An arginine at the end of a helix stood out at this site on the AraC/XylS-type helix-turn-helix domain of MtrA, a transcriptional regulator from Neisseria gonorrhoeae. The binder was an antibody Fv. All structures and binding effects here were computed, not measured in a laboratory.

Target sequence: KRLGHLIQKVIDKPEDEWNIDKMVAAANMSRAQLMRRFKSQVGLSPHAFVNHIRLQKGALLLKKTPDSVLEVALSVGFQSETHFGKAFKRQYHVSPGQYRKE

Starting antibody: VH: QVQLVQSGAEVKKPGASVKVSCKGSGYIFTLFAIHWVRQAPGQRLEWIGEIHPAIRYTKYNQKFKGRVTLTVDISASTAYMELSSLRSEDTAVYYCARLVLFDGRWLDIWGQGTLVTVSS VL: DVVMTQSPLSLPVTPGEPASISCRSSQSLLDDNGYTGLNWYLQKPGQSPQLLIYGASNRFSGVPDRFSGSGSGTDFTLKISRVEAEDVGVYYCMQTVQLPFTFGQGTKVEIK

Here is the predicted structure of the unmutated complex.
């Protein structure tokens, strides 16, 4: 299943640059097919899915490593600590720093 | 189709525990938080807590902290809510619901509800 | 905790007439992303809640266009332009800006 292949690649390496062209290539389907299939089968846009996986990995690194929040944000593919922090708080209702302490 | 199916009604005595299951189907279980909400007779809906399956991160309403445990079995696409030290005021219908996180947040799909009756 | 207050709590209506339900929050429901975390649900007799409106004004898939939501900040309104028999039940507003998520008291809409 071509969508499943893309999903697995993102799960394995969410920090990679996942632009629409790369996702189209990994899924081996048209852009329109990819957008439709992601919405119907995943329930998220491709970009939202990538961010979701990046935040999951970020959460694991916050608990498992002493890396700074900035280091974690960049390592999972966010452009900045600010962007990561806002997305993290939206998803988990807690800042990355507070999440680490809990 | 996306659905959440809950376990059946329970009758319990005060001091016992209850464990309600919530099986998700038709979607990727680990991508959505599962929230639990209850409704006692004649009362408003009351949020109990949430679990994010992939990282097993939970948040609880302070009212229930210490008595509620939320868990998941990812391979079975099932979330569980266990409520301990039951009291008569815990008699309620318990719902699980899926949180959609898009531009904002909302609970889009709800289970059918599980009546838990606590009586001596 | 964010307190959600609905009015009226009971709303008998004649079929074909409009209905309006108010919801007020104890604090702004505008989140850090500019999204309004106010949702409306209908609980029909014997059923679980079903989503009608998300983000204060967006109709959920399959919801008839006679339902509309409006408002911002702390004041919100759900309107039913022409009430039908299948619209009876209890309507709830709910905020999802912060935990714990909180609900209004409910507004029972019934045919008089």
């Amino acid at each position: 299943k071509r969508l499943g292949h893309l999903i697995q690649k993102v799960i394995d390496k969410p920090e990679d640059e996942w632009n629409i062209d790369k996702m189209v290539a990994a899924a081996n389907m048209s852009r329109a097919q990819l957008m439709r299939r992601f919405k119907s089968q995943v329930g998220l846009s491709p970009h939202a899915f990538v961010n979701h996986i990046r935040l999951q990995k970020g959460a694991l690194l916050l608990k498992k490593t002493p890396d700074s929040v900035l280091e974690v944000a960049l390592s999972v593919g966010f452009q900045s600590e600010t962007h990561f922090g806002k997305a993290f708080k939206r998803q988990y209702h807690v800042s990355p720093g507070q999440y680490r302490k809990e | 189709q996306v659905q959440l199916v809950q376990s059946g009604a329970e009758v319990k005595k005060p001091g016992a525990s209850v464990k309600v299951s919530c099986k998700g189907s038709g979607y990727i279980f680990t991508l959505f938080a599962i929230h639990w909400v209850r409704q006692a007779p004649g009362q408003r809906l009351e949020w109990i807590g949430e679990i994010h399956p992939a990282i097993r991160y939970t948040k609880y309403n302070q009212k229930f902290k210490g008595r509620v445990t939320l868990t998941v079995d990812i391979s079975a696409s099932t979330a569980y809510m266990e409520l301990s030290s039951l009291r008569s005021e815990d008699t309620a219908v318990y719902y699980c619901a899926r949180l959609v996180l898009f531009d904002g947040r909302w609970l889009d799909i709800w289970g059918q509800g599980t009546l838990v009756t606590v009586s001596s | 905790d964010v307190v959600m207050t609905q009015s009226p709590l009971s709303l008998p209506v004649t079929p074909g007439e409009p209905a309006s339900i108010s919801c007020r929050s104890s604090q702004s429901l505008l989140d850090d992303n500019g999204y309004t975390g106010l949702n409306w649900y209908l609980q029909k007799p014997g059923q679980s809640p079903q989503l009608l409106i998300y983000g204060a004004s967006n109709r959920f898939s399959g919801v008839p266009d006679r339902f509309s939501g409006s408002g911002s900040g702390t004041d919100f309104t759900l309107k039913i332009s022409r009430v039908e028999a299948e619209d009876v039940g209890v309507y709830y507003c709910m905020q999802t800006v912060q935990l714990p998520f909180t609900f209004g008291q409910g507004t029972k809409v019934e045919i008089k």

Numbering ran sequentially along each chain, with antibody residues marked heavy or light. Initially, heavy CDR3 met that arginine, target Arg90, while heavy CDR1 lay against target Phe49 and His52, heavy CDR2 covered target Leu60 and Tyr92, and light CDR3 touched target His93. Each round mutated the parent, the best design so far.

## Round 1: heavy 105, light 99

Versus the parent, heavy Arg105 to His with light Leu99 to Tyr was predicted to bind slightly worse. The histidine kept a hydrogen bond to the target Arg90 backbone but lost packing there and the bond to target His93. The tyrosine's new bond to the target Tyr92 backbone apparently did not compensate.

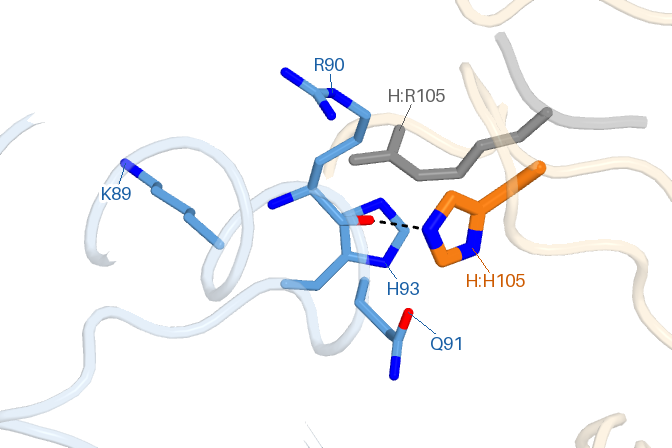
Heavy Arg105 to His near target Arg90 and His93, with the old side chain gray, the new orange and the target blue. Each close-up shows one of several predicted models, with close polar atoms joined by dashes; the description keeps to bonds found in a majority of the models.

## Round 2: heavy 52

Heavy His52 to Trp probably left the modelled antibody binding about as tightly, and was not kept. The larger ring added target His52 and Gln91 to the existing Tyr92 contact, perhaps offset by lost contacts with target Gly43 and Arg90.

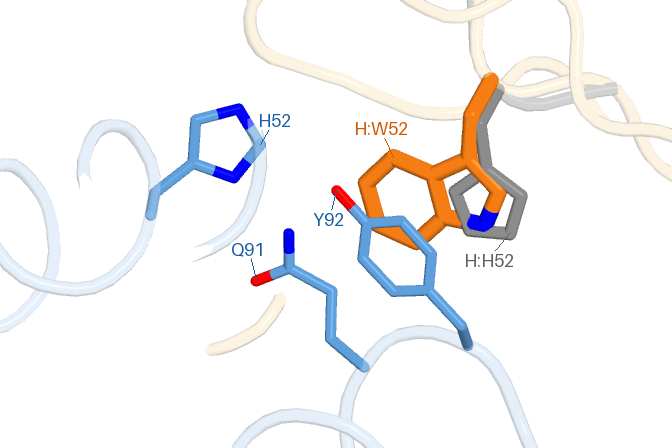
Heavy His52 to Trp beside target His52, Gln91 and Tyr92.

## Round 3: heavy 105, light 101

The binding prediction for heavy Arg105 to Asp with light Phe101 to Asn was a large loss. Both original residues had rested against target His93, and the variant could not be placed reliably. Shorter polar side chains may have uncovered that histidine, though neither mutation was tested alone.

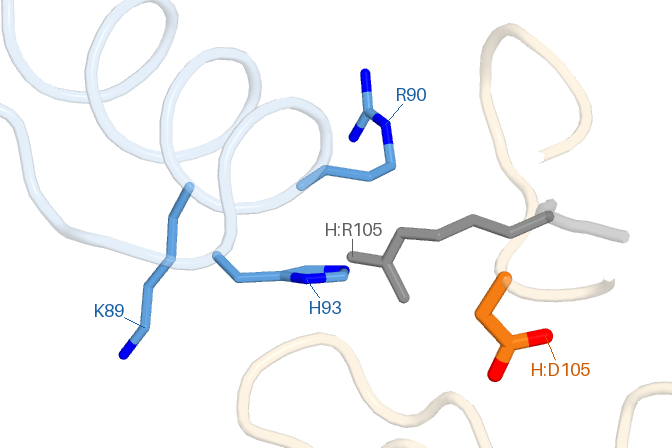
Heavy Arg105 to Asp with target Lys89, Arg90 and His93.

## Round 4: heavy 103 and 105

With heavy Asp103 to Gly and heavy Arg105 to Tyr, the antibody's predicted hold was essentially unchanged, so the parent stayed. Glycine lost the backbone hydrogen bond to target Arg90, but tyrosine reproduced the arginine's bonds and packing with target Arg90 and His93. Positive charge therefore seemed dispensable there.

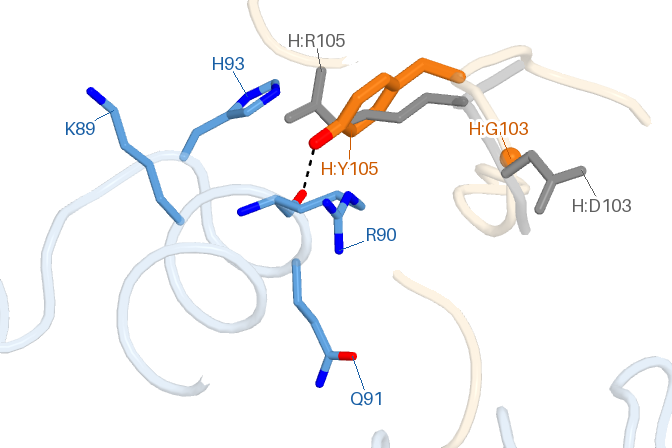
Heavy Asp103 to Gly and Arg105 to Tyr near target Arg90 and His93.

## Round 5: heavy 52 and 103

Compared with the parent, heavy His52 to Val with heavy Asp103 to Gly was predicted to bind far worse. No dependable complex emerged. Since the glycine had been tolerated in round 4, suspicion fell on valine, which lacked the ring that histidine or tryptophan laid against target Tyr92.

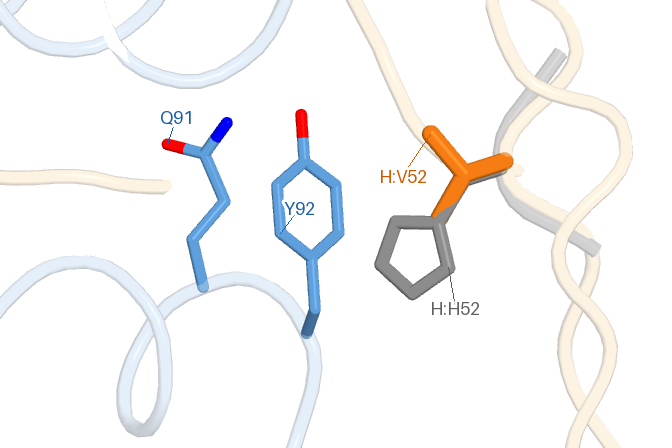
Heavy His52 to Val with target Gln91 and Tyr92.

## Round 6: heavy 54

Heavy Ala54 to Phe was expected to leave the antibody binding slightly more tightly, and was carried forward. Alanine had touched only target Gln56. Phenylalanine also reached target Leu60, plausibly shielding more hydrophobic helix surface from water.

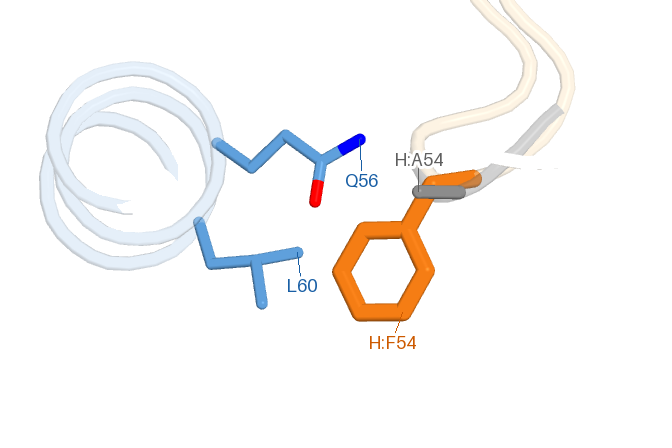
Heavy Ala54 to Phe beside target Gln56 and Leu60.

## Round 7: heavy 102 and 103

The computed result for heavy Phe102 to His with heavy Asp103 to Tyr was a slight gain, and both were kept. Histidine replaced packing against target Ser45 with a hydrogen bond, although its position lost a backbone bond to target Arg90. Tyrosine preserved its own backbone bond to that arginine. A polar partner may have suited the serine, but the pair shared the credit.

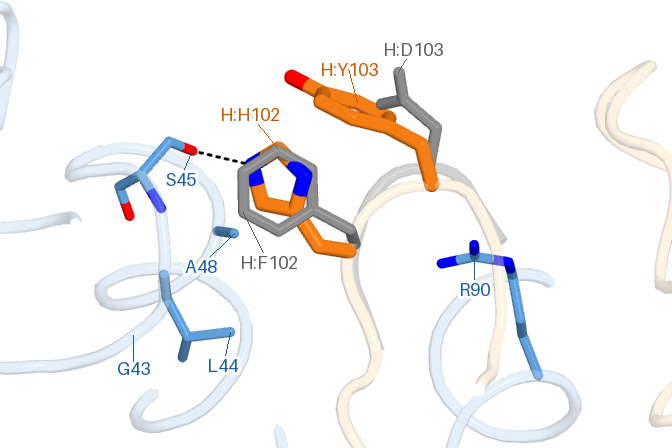
Heavy Phe102 to His and Asp103 to Tyr near target Ser45 and Arg90.

## Round 8: heavy 31 and 54

In the variant with heavy Leu31 to His and heavy Phe54 to Gln, the predicted hold was far weaker. The leucine had covered target Phe49 and His52, and the phenylalanine target Gln56 and Leu60. Polar replacements plausibly suited these patches poorly, but no trustworthy structure showed how.

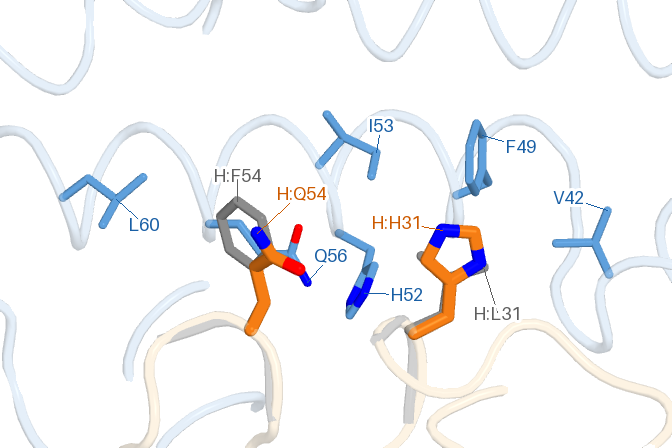
Heavy Leu31 to His and Phe54 to Gln with target Phe49, His52, Gln56 and Leu60.

## Round 9: heavy 26 and 59

Against the parent, heavy Gly26 to His with heavy Lys59 to Leu bound far worse in the prediction. Histidine lost the glycine's faint contact with target Gln41, while leucine, like lysine, only grazed target Tyr92 and His93. Elsewhere, light Leu99 left target His93 and heavy CDR3 gained hydrogen bonds. These mixed changes did not explain so large a drop.

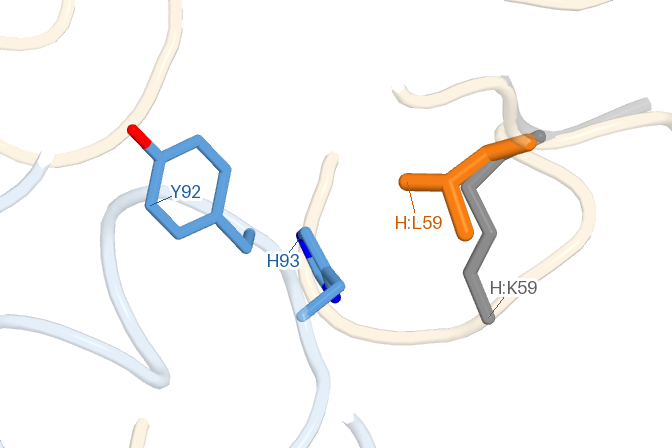
Heavy Lys59 to Leu near target Tyr92 and His93.

## Round 10: heavy 32

Heavy Phe32 to Met left the antibody binding more tightly in the model, giving a new parent. Both side chains lay against target Gly43 and Leu44, so flexible methionine may have helped by letting its neighbours settle. Heavy Leu31 reached target Leu44 while losing its backbone bond to target His52, heavy Leu101 met that histidine, and the heavy His102 backbone bonded to target Arg90.

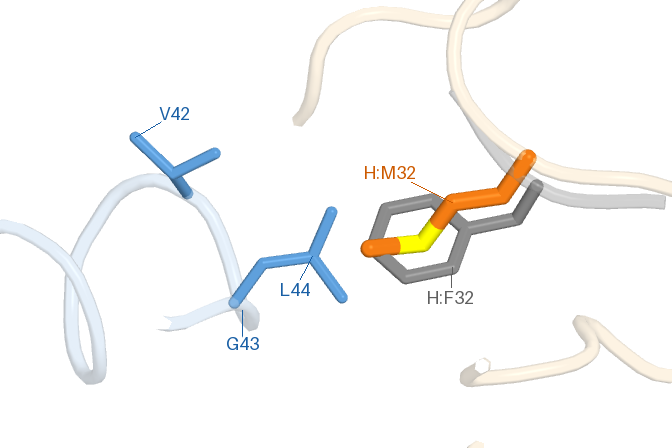
Heavy Phe32 to Met beside target Val42, Gly43 and Leu44.

## Round 11: heavy 101 and 104

The binding prediction for heavy Leu101 to Glu with heavy Gly104 to Trp was no real change, and neither was kept. Glutamate formed a salt bridge with target Arg90 and a backbone bond to target His52, perhaps only repaying the leucine's lost packing against target His52 and Gln91. Tryptophan, like glycine, merely brushed the arginine.

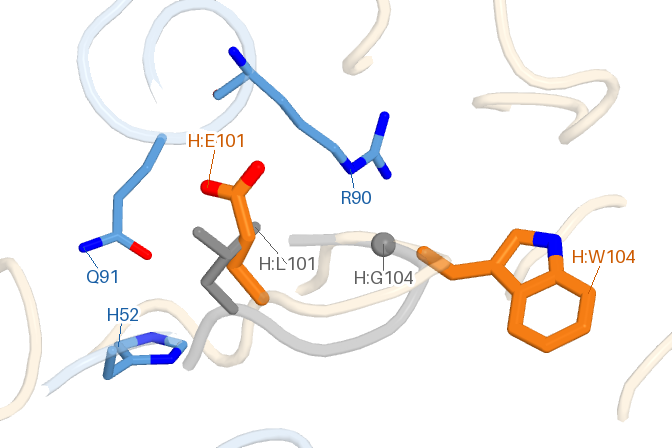
Heavy Leu101 to Glu and Gly104 to Trp near target His52, Arg90 and Gln91.

## Round 12: heavy 55

In the heavy Ile55 to Tyr variant, the computed hold was far weaker. Isoleucine had nestled among target Ala59, Leu60, Tyr92 and Tyr99. Tyrosine was probably too bulky for that hydrophobic pocket, though the variant's placement was too uncertain to confirm it.

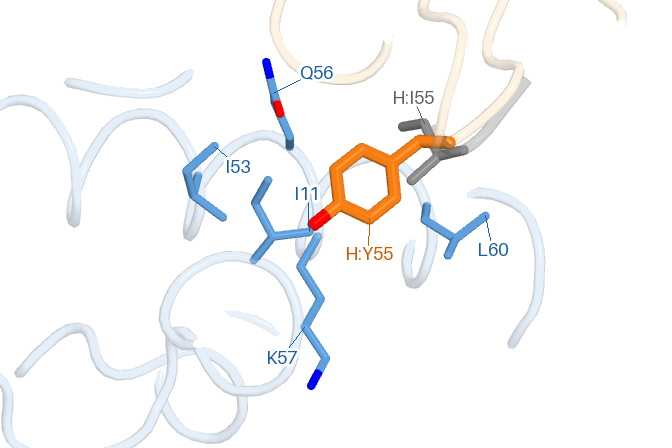
Heavy Ile55 to Tyr, with the parent overlaid on the new pose, near target Ile53, Gln56 and Leu60.

## Round 13: heavy 104, light 37

Versus the parent, heavy Gly104 to Ala with light Gly37 to Asp was predicted to bind about equally well, and was set aside. Alanine still scarcely reached target Arg90, while aspartate made a salt bridge to it from a previously unengaged position. The cost of stripping water from the charges, or lost packing at heavy Ile55, may have cancelled any benefit.

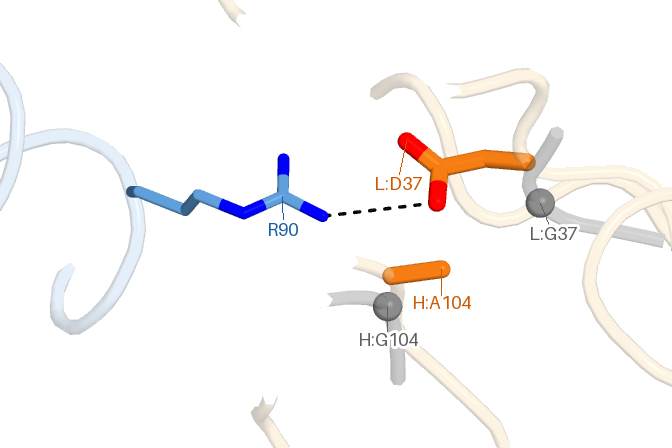
Heavy Gly104 to Ala and light Gly37 to Asp around target Arg90.

## Round 14: light 99

Light Leu99 to Asn was expected to leave the antibody binding far less tightly. Leucine had leaned on target His93, and with asparagine no convincing arrangement appeared. Tyrosine had kept that contact in round 1, suggesting a need for a sizeable nonpolar surface.

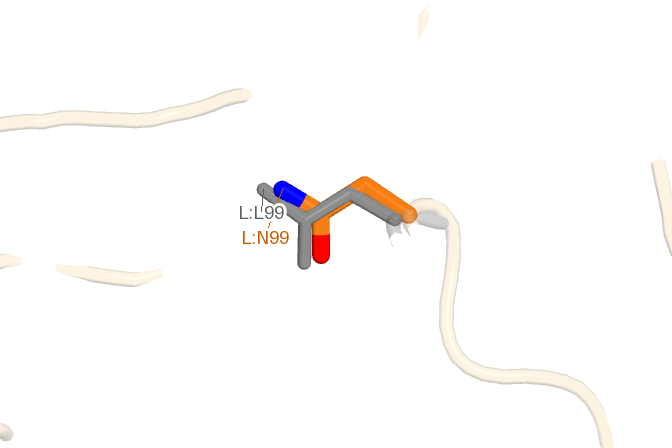
Light Leu99 to Asn, with the parent overlaid on the new pose and no target residue near enough to draw.

## Round 15: heavy 31 and 102

The binding prediction for heavy Leu31 to Val with heavy His102 to Asp was a gain, and both were kept. Valine gave up target Leu44 but retained target Phe49 and His52, while heavy Ile28 gained target Ile7 and Phe49. Aspartate also left target Leu44, but bonded to the target Ser45 side chain as well as its backbone, a natural role for a carboxylate. Either mutation could have driven the gain.

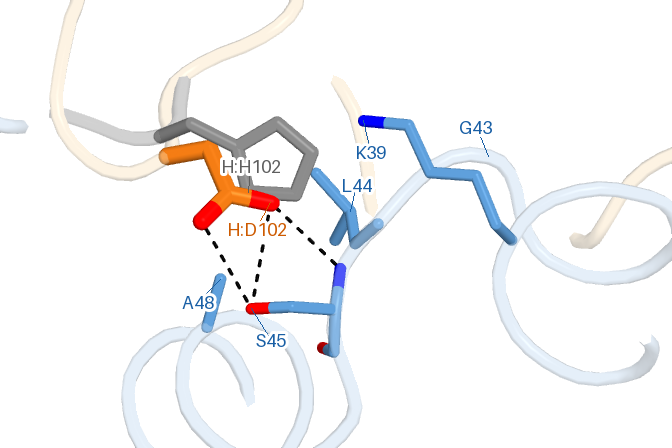
Heavy His102 to Asp beside target Leu44, Ser45 and Ala48.

## What the target favored

The best design, predicted to bind far better than the start, carried heavy Val31, Met32, Phe54, Asp102 and Tyr103.

Its sequence: VH: QVQLVQSGAEVKKPGASVKVSCKGSGYIFTVMAIHWVRQAPGQRLEWIGEIHPFIRYTKYNQKFKGRVTLTVDISASTAYMELSSLRSEDTAVYYCARLVLDYGRWLDIWGQGTLVTVSS VL: DVVMTQSPLSLPVTPGEPASISCRSSQSLLDDNGYTGLNWYLQKPGQSPQLLIYGASNRFSGVPDRFSGSGSGTDFTLKISRVEAEDVGVYYCMQTVQLPFTFGQGTKVEIK

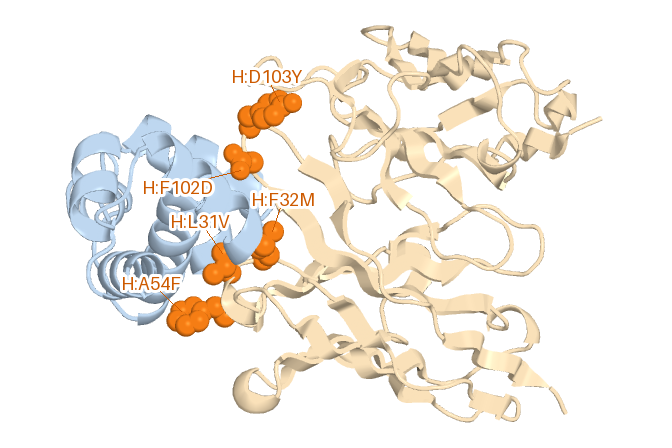
The final complex, with the target pale blue, the antibody pale orange and side chains differing from the start as orange spheres.

The predictions favored hydrophobic side chains of fitting size: heavy Val31 on target Phe49, heavy Met32 on target Leu44, heavy Phe54 and Ile55 around target Leu60, and light Leu99 on target His93. They also appeared to favor a ring at heavy 52 beside target Tyr92, a hydrogen bond acceptor at heavy 102 for target Ser45, and a long donor such as arginine or tyrosine at heavy 105 for the target Arg90 backbone.

Variants adding salt bridges to target Arg90 brought no predicted advantage. The mutations to avoid were tyrosine at heavy 55 and asparagine at light 99, and, less certainly because they came in pairs, polar replacements at heavy 31, heavy 54 and light 101, valine at heavy 52, aspartate at heavy 105, and histidine at heavy 26 with leucine at heavy 59.